# Shaping a minibinder against a DUF4440 protein

Target, a DUF4440 domain-containing protein from Calidithermus: MSPKDAVLRAALERSAALVKGDREALERLLHPNFTYINAGGARMNLEEYLQTYVSLGDMRWEQQELDQVQIEFYGDTAVLTARLHDRATHQGRVFEAYFQTTQVYVHTPQGWRCVAAQTTQAPQE

Starting minibinder, 65 residues: MKRVRRKLIQRVGNKEKEVEVDVLVDPDDPDPDAPAPVGPDPDDPDNPLGFAFKKDGKWYVPYFA

Predicted starting complex, target first:
Amino acid sequence: MSPKDAVLRAALERSAALVKGDREALERLLHPNFTYINAGGARMNLEEYLQTYVSLGDMRWEQQELDQVQIEFYGDTAVLTARLHDRATHQGRVFEAYFQTTQVYVHTPQGWRCVAAQTTQAPQE
Amino acid sequence: MKRVRRKLIQRVGNKEKEVEVDVLVDPDDPDPDAPAPVGPDPDDPDNPLGFAFKKDGKWYVPYFA
Repeated sequence: MSPKDAVLRAALERSAALVKGDREALERLLHPNFTYINAGGARMNLEEYLQTYVSLGDMRWEQQELDQVQIEFYGDTAVLTARLHDRATHQGRVFEAYFQTTQVYVHTPQGWRCVAAQTTQAPQE
Repeated sequence: MKRVRRKLIQRVGNKEKEVEVDVLVDPDDPDPDAPAPVGPDPDDPDNPLGFAFKKDGKWYVPYFA
């Protein structure tokens, strides 16, 4: 498996784990020093991210798809950029949006793990 | 849709912070407590940054990840 395919797989598995609400999978796919900035500009560490997006249950994720994926390597670090298509529900209401994301992966003995990510508003085109 | 400025609670981990944001409200929705999109262009309610919802008498704003 190429390094590019391995990083892409890690990103797809991260999104799938979020949709499943699989906290244990996310803990394996995310680096212990993970830092995240959400679409609203809030910064969080790994535990805050897992609490916010898995444990609280405020969003019921139905989908997170990536397209327009670009991956660049800098030694044992990979920088992924992509467009996200997110869909979530709450109390029977559906909320769906597009975002741009940057995700930074580091190669570890356990595989590629996301150490930093940020999601922001996608261009209206 | 109608843009309404509201004070909502953003939860990050175990912390809460009051934020003031624009919510897009459908004036014809029979449920005044219905979840509603937050922070989008008022002309494009189909591409929100997050949404507002009510729980236990309080309004919260989760943002997409």

The site includes a largely aromatic pocket around target Tyr36, Tyr53, Trp61 and Gln64, a neighbouring surface formed by Met59, His90, Phe95 and Phe99, and a patch at Met44. The binder meets these with its strands, loops and C-terminal tail. All structures and binding effects here are inferred by computation, not measured.

## Trial 1: R11G/F53E

Q: What happens with glycine in the binder's first strand and glutamate in its fourth?

A: Predicted affinity is far lower, so the start remains the running best. Binder Arg11 originally forms a salt bridge with target Asp58, while binder Phe53 rests against target Asp58 and His90. The variant cannot be placed reliably, but losing a positive partner for Asp58 while adding an acid nearby plausibly hurts.

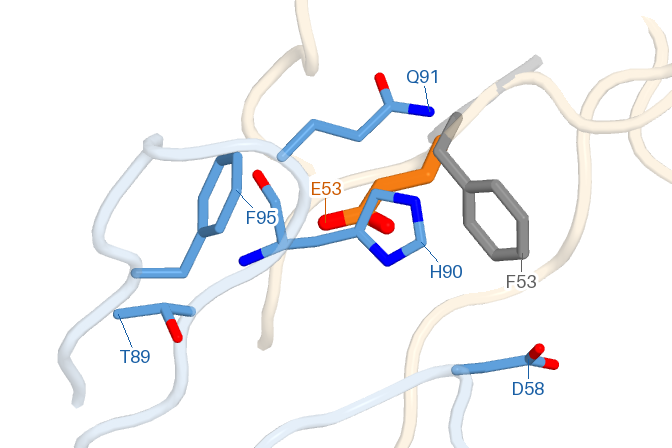
F53E overlaid on the earlier pose near target Asp58 and His90, with the old side chain gray, the new orange and target residues blue. Each close-up shows one of several predicted models, with close polar atoms joined by dashes; only those that persist from model to model count as bonds in the text.

## Trial 2: V12I/P62Q

Q: What about isoleucine in strand one and glutamine in strand five?

A: Predicted binding is improved, making this the running best. Binder Ile12 extends valine's contact with target Met44 to Ala42 and Glu48. Binder Gln62 hydrogen-bonds to the target Thr52 backbone, using a donor that proline lacks. Either mutation could contribute.

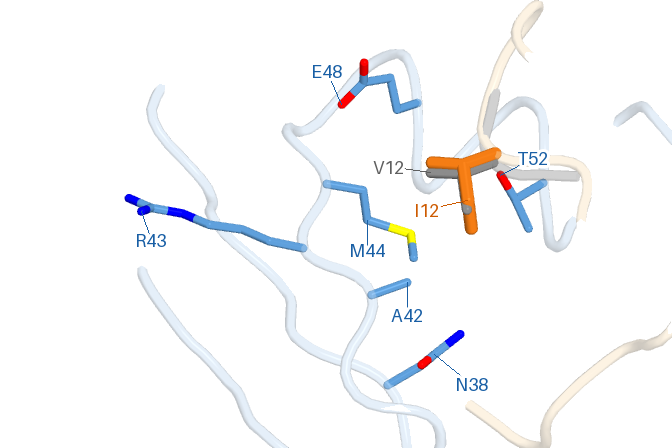
V12I beside target Ala42, Met44 and Glu48.

## Trial 3: D29E/N47A

Q: How do the loops respond to a longer acid and an alanine?

A: Predicted binding is essentially unchanged, and neither is kept. Binder Glu29 preserves the salt bridge to target Arg93. Binder Ala47 loses asparagine's hydrogen bond to the target Tyr98 backbone, which therefore seems dispensable.

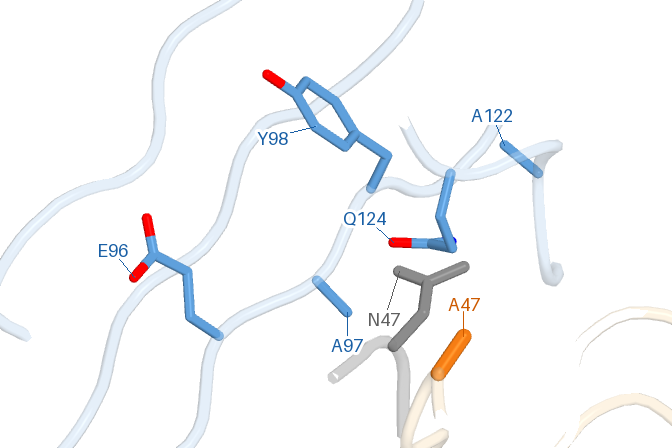
N47A near target Ala97, Tyr98 and Gln124.

## Trial 4: F51Q/Y63R

Q: Suppose two strand aromatics become flexible, polar residues?

A: The pair is predicted to weaken binding greatly and is dropped. Binder residue 51 still meets target Met59, His90 and Phe95, though glutamine probably covers them less well than a ring. Binder residue 63 loses its backbone hydrogen bond to target Tyr53.

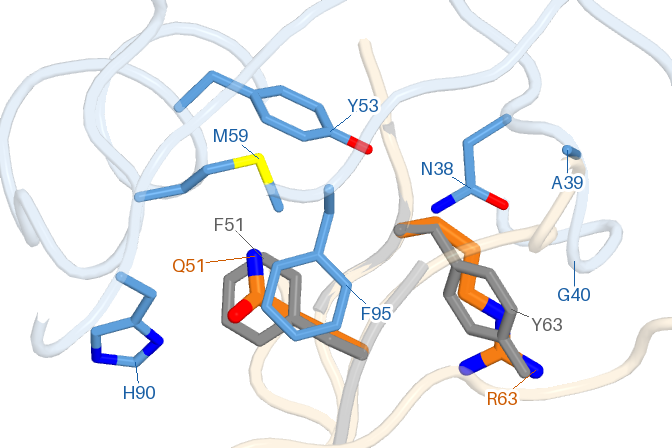
Y63R and F51Q with target Asn38, Tyr53, His90 and Phe95.

## Trial 5: L49H/F53L

Q: What if strand four takes histidine at 49 and leucine at 53?

A: Predicted affinity is lower, so the running best stands. Binder His49 hydrogen-bonds to target Gln121 but loses leucine's contact with target Ala39. Binder Leu53 meets target His90 without an aromatic face. Poorer packing at either position could be responsible.

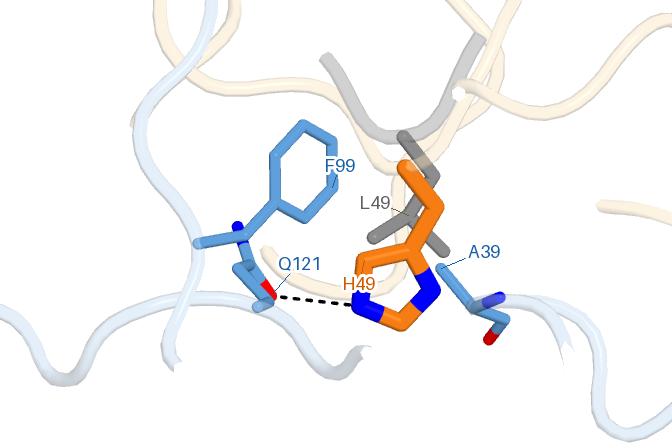
L49H among target Ala39, Phe99 and Gln121.

## Trial 6: R11L/L49Q

Q: And glutamine at 49, with leucine in strand one?

A: Predicted binding is reduced, and both are discarded. Binder Leu11 cannot form arginine's salt bridge with target Asp58, and a polar residue at binder position 49 again loses target Ala39.

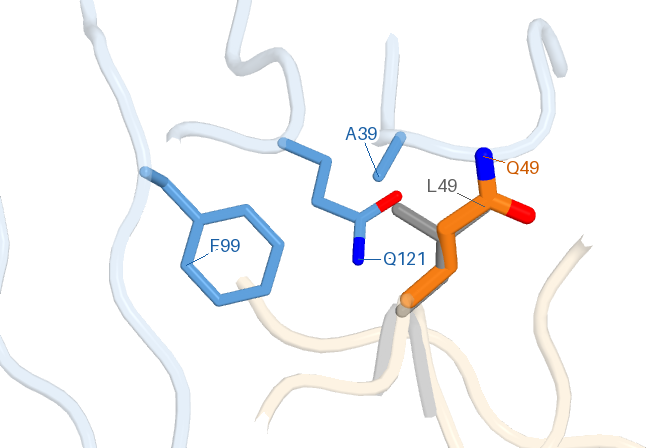
L49Q beside target Ala39 and Gln121.

## Trial 7: K15I/F64Y/A65K

Q: What follows from a tyrosine-lysine tail, plus isoleucine in strand two?

A: These mutations are predicted to destabilize the complex severely and are rejected. Binder Lys65 gains a salt bridge to target Asp86, but binder Tyr64 loses phenylalanine's contacts with target Trp61 and Asp86. Burying polar groups may cost more than the bridge repays. Binder residue 15 has no consistent target contact either way.

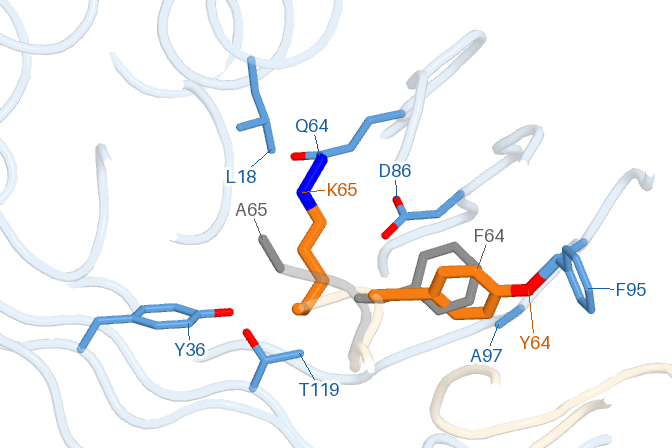
F64Y and A65K with target Gln64, Asp86 and Phe95.

## Trial 8: P37S/F64L

Q: How does leucine fare at 64, alongside serine in strand three?

A: Predicted affinity is about the same, and the running best stays. Binder Leu64 retains target Phe95 and Phe99, suggesting that a nonaromatic hydrophobe can serve. Binder Ser37 only grazes target Phe95, where proline sits more closely.

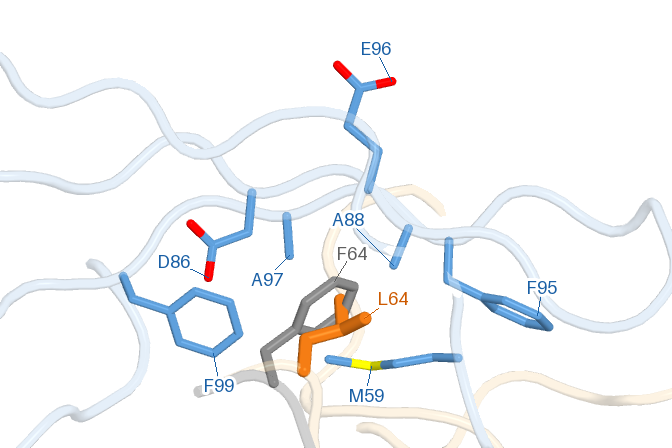
F64L near target Phe95, Glu96 and Phe99.

## Trial 9: F53Y/A65P

Q: What do tyrosine in strand four and a terminal proline do?

A: They are predicted to strengthen binding, and both carry forward. Binder Tyr53 keeps target His90 and trades target Asp58 for Met59. Binder Pro65 retains alanine's contacts, adding target Leu18 and a backbone hydrogen bond to target Gln64. Its compact ring may fill the pocket while steadying the tail, although neither mutation is tested alone.

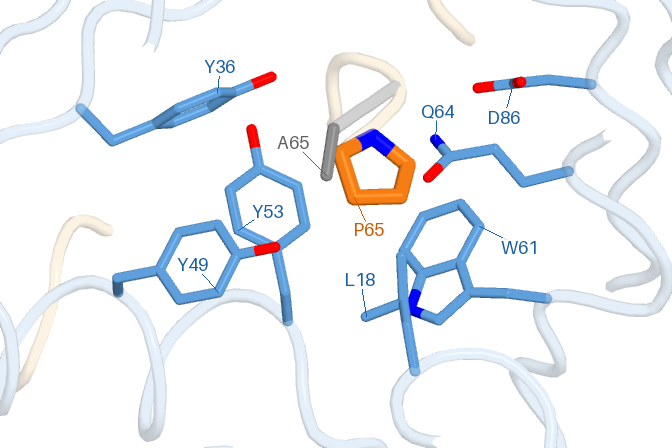
A65P among target Leu18, Tyr36, Tyr53, Trp61 and Gln64.

## Trial 10: I12V/A36G

Q: What if position 12 returns to valine and strand three gains a glycine?

A: Predicted binding is roughly unchanged, so neither is adopted. Binder Val12 loses target Ala42 but keeps Met44 and Glu48, while binder residue 36 still just brushes target Phe95. This hints that P62Q matters more than V12I in trial 2.

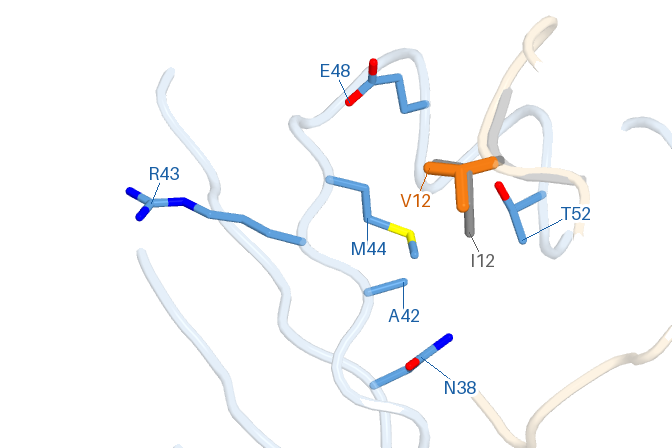
I12V beside target Ala42, Met44 and Glu48.

## Trial 11: D46L/L49V/P65V

Q: How about a loop leucine, with valines in strand four and at the terminus?

A: Predicted affinity is much lower, and the set is dropped. Binder Val49 and Val65 both touch additional target residues, and binder residue 46 stays peripheral. However, the terminus loses its backbone hydrogen bond to target Tyr36, perhaps because valine seats differently from proline.

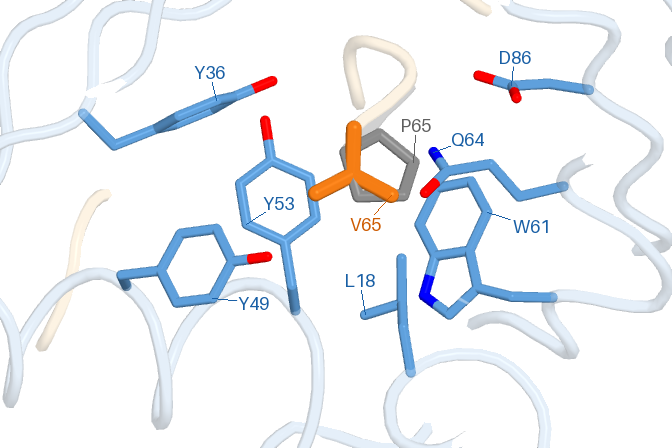
P65V with target Tyr36, Tyr49 and Trp61.

## Trial 12: I12M/P65I

Q: Suppose the chain ends in isoleucine, with methionine at 12?

A: Predicted binding is sharply reduced, and neither is retained. Binder Met12 gives up target Glu48. Binder Ile65 reaches target Tyr49 but loses the bond to target Tyr36, suggesting that hydrophobicity alone does not satisfy this pocket.

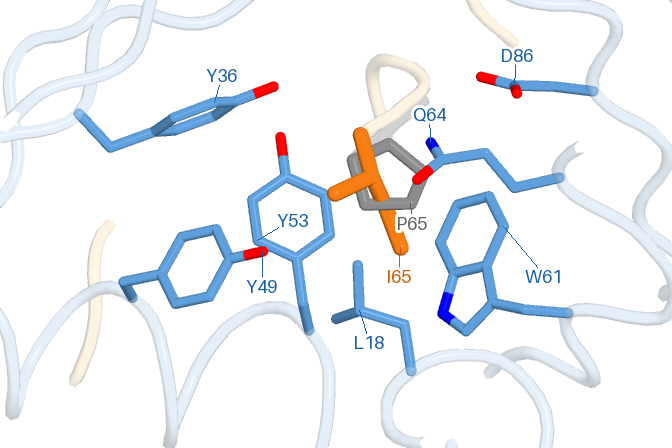
P65I among target Leu18, Tyr36 and Tyr49.

## Trial 13: L49R/P65E

Q: What comes of charges at 49 and 65?

A: They are predicted to destabilize the complex greatly, leaving the running best in place. Binder Arg49 adds a hydrogen bond to the target Ala39 backbone, and binder Glu65 pairs with target Arg14 while keeping the bond to target Tyr36. These gains do not explain the outcome; stripping water from the charges might.

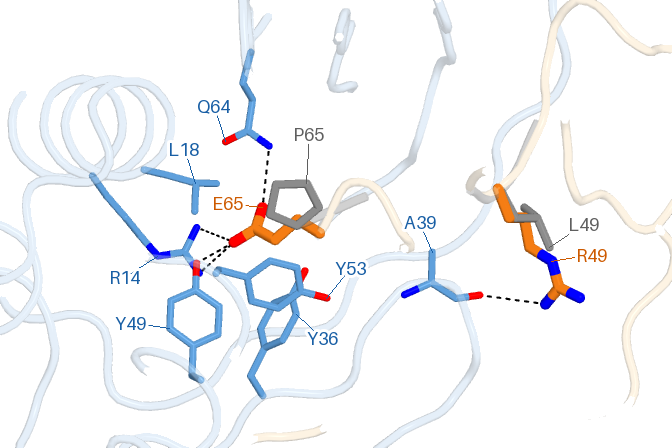
P65E and L49R with target Arg14, Tyr36 and Ala39.

## Trial 14: N14D/D44N/N47G

Q: What happens when the loops exchange amides and acids and acquire a glycine?

A: Predicted affinity is higher, giving a new running best. Binder Asp14 keeps a backbone hydrogen bond to target Gln51, and binder residue 44 still makes no lasting contact. With the binder's Asn47 side chain gone, its Asp46 bonds backbone to backbone with target Tyr98. Glycine may permit that pairing, but the three effects cannot be separated.

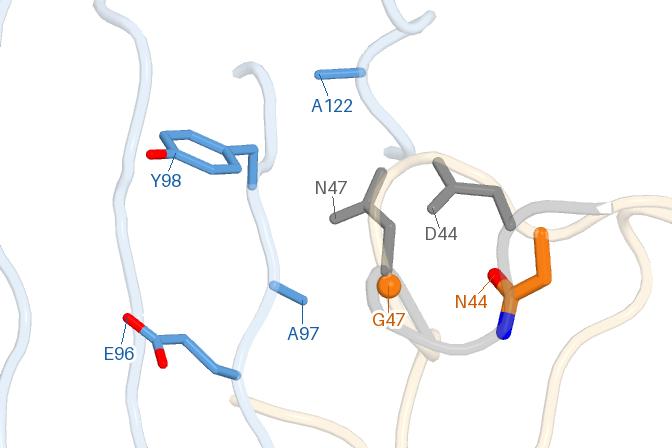
N47G and D44N with target Glu96, Ala97 and Tyr98.

## Trial 15: D33N/P65K

Q: How does a terminal lysine fare, together with a loop asparagine?

A: This is predicted to weaken binding greatly and is discarded. Binder residue 33 only skims target Gln91 before and after, so suspicion falls on binder Lys65. It brings charge among target Leu18, Tyr53 and Trp61 and loses the bond to target Tyr36.

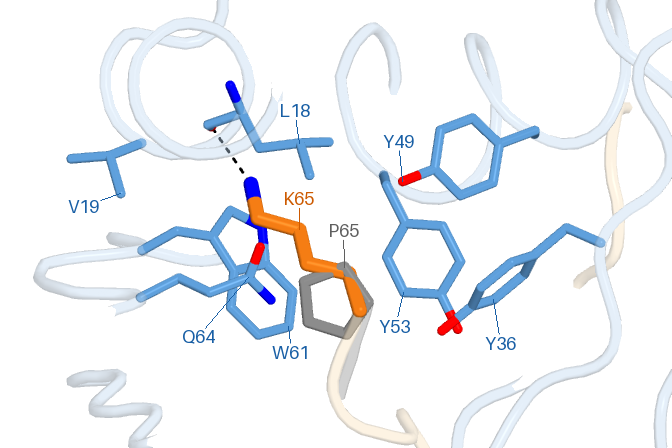
P65K among target Leu18, Tyr53 and Trp61.

## Trial 16: I12K/Y53K/P65H

Q: What about two strand lysines and a terminal histidine?

A: Predicted binding is much reduced, and none is kept. Binder Lys12 loses target Ala42, binder Lys53 loses target Met59, and binder His65 bonds to target Gln64 but not Tyr36. Each plausibly brings too much polarity to a hydrophobic contact.

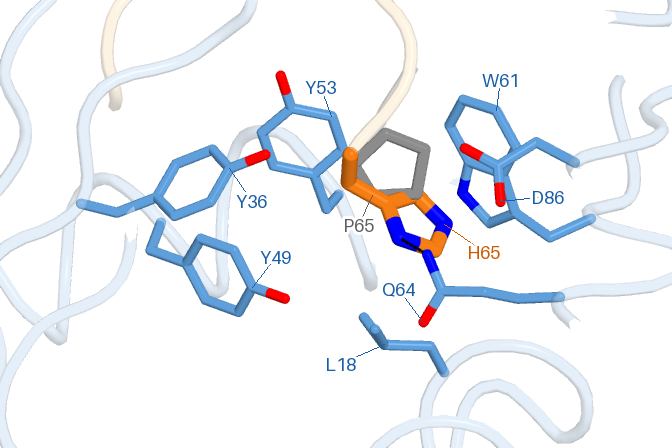
P65H near target Tyr36, Trp61 and Gln64.

## Trial 17: Y53N/Y63T

Q: What if two strand tyrosines become small polar residues?

A: Predicted affinity is far lower, so both tyrosines stay. Binder Asn53 hydrogen-bonds to target His90 but loses Met59, while binder Thr63 keeps its backbone bond to target Tyr53 but loses target Gly40. The smaller side chains probably cover too little surface.

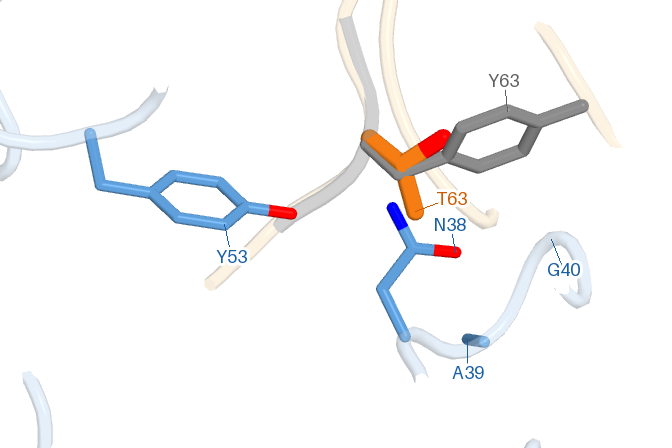
Y63T beside target Asn38, Ala39, Gly40 and Tyr53.

## The resulting design

The overall best comes from trial 14. It carries V12I/N14D/D44N/N47G/F53Y/P62Q/A65P, and its predicted affinity is far higher than the starting design's.

Final sequence: MKRVRRKLIQRIGDKEKEVEVDVLVDPDDPDPDAPAPVGPDPDNPDGPLGFAYKKDGKWYVQYFP

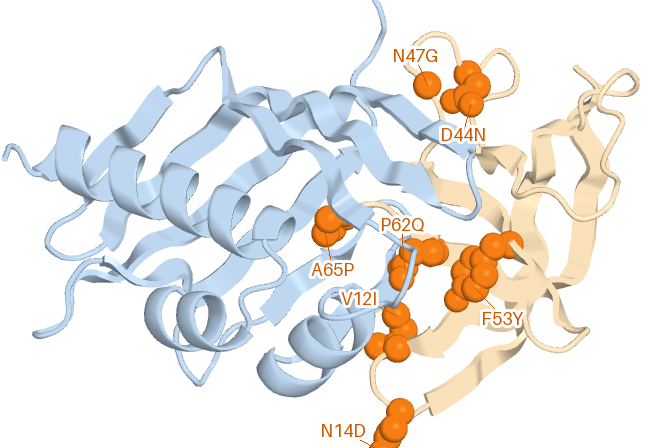
The final complex, with the target pale blue, the binder pale orange and side chains that differ from the start as orange spheres.

## What this target wants

Because mutations come in groups, preferences at single positions are inferences. The predictions favor a compact, nonpolar binder terminus, preferably Pro65, nestled against target Leu18, Tyr53 and Trp61 with its backbone bonded to target Tyr36 and Gln64. Next to it, they favor hydrophobic Phe64 on the binder, with leucine apparently tolerated.

Along the binder's strands, they favor aromatics at 51, 53 and 63, leucine at 49, glutamine at 62, isoleucine or valine at 12, and keeping Arg11. The loops away from the tail appear more permissive, and glycine at 47 may help backbone pairing with target Tyr98.

The predictions disfavor branched, bulky or charged residues at binder position 65, polar ones at 49, and removing the strand aromatics. An added hydrogen bond or salt bridge seldom appears to compensate for disturbing that hydrophobic fit.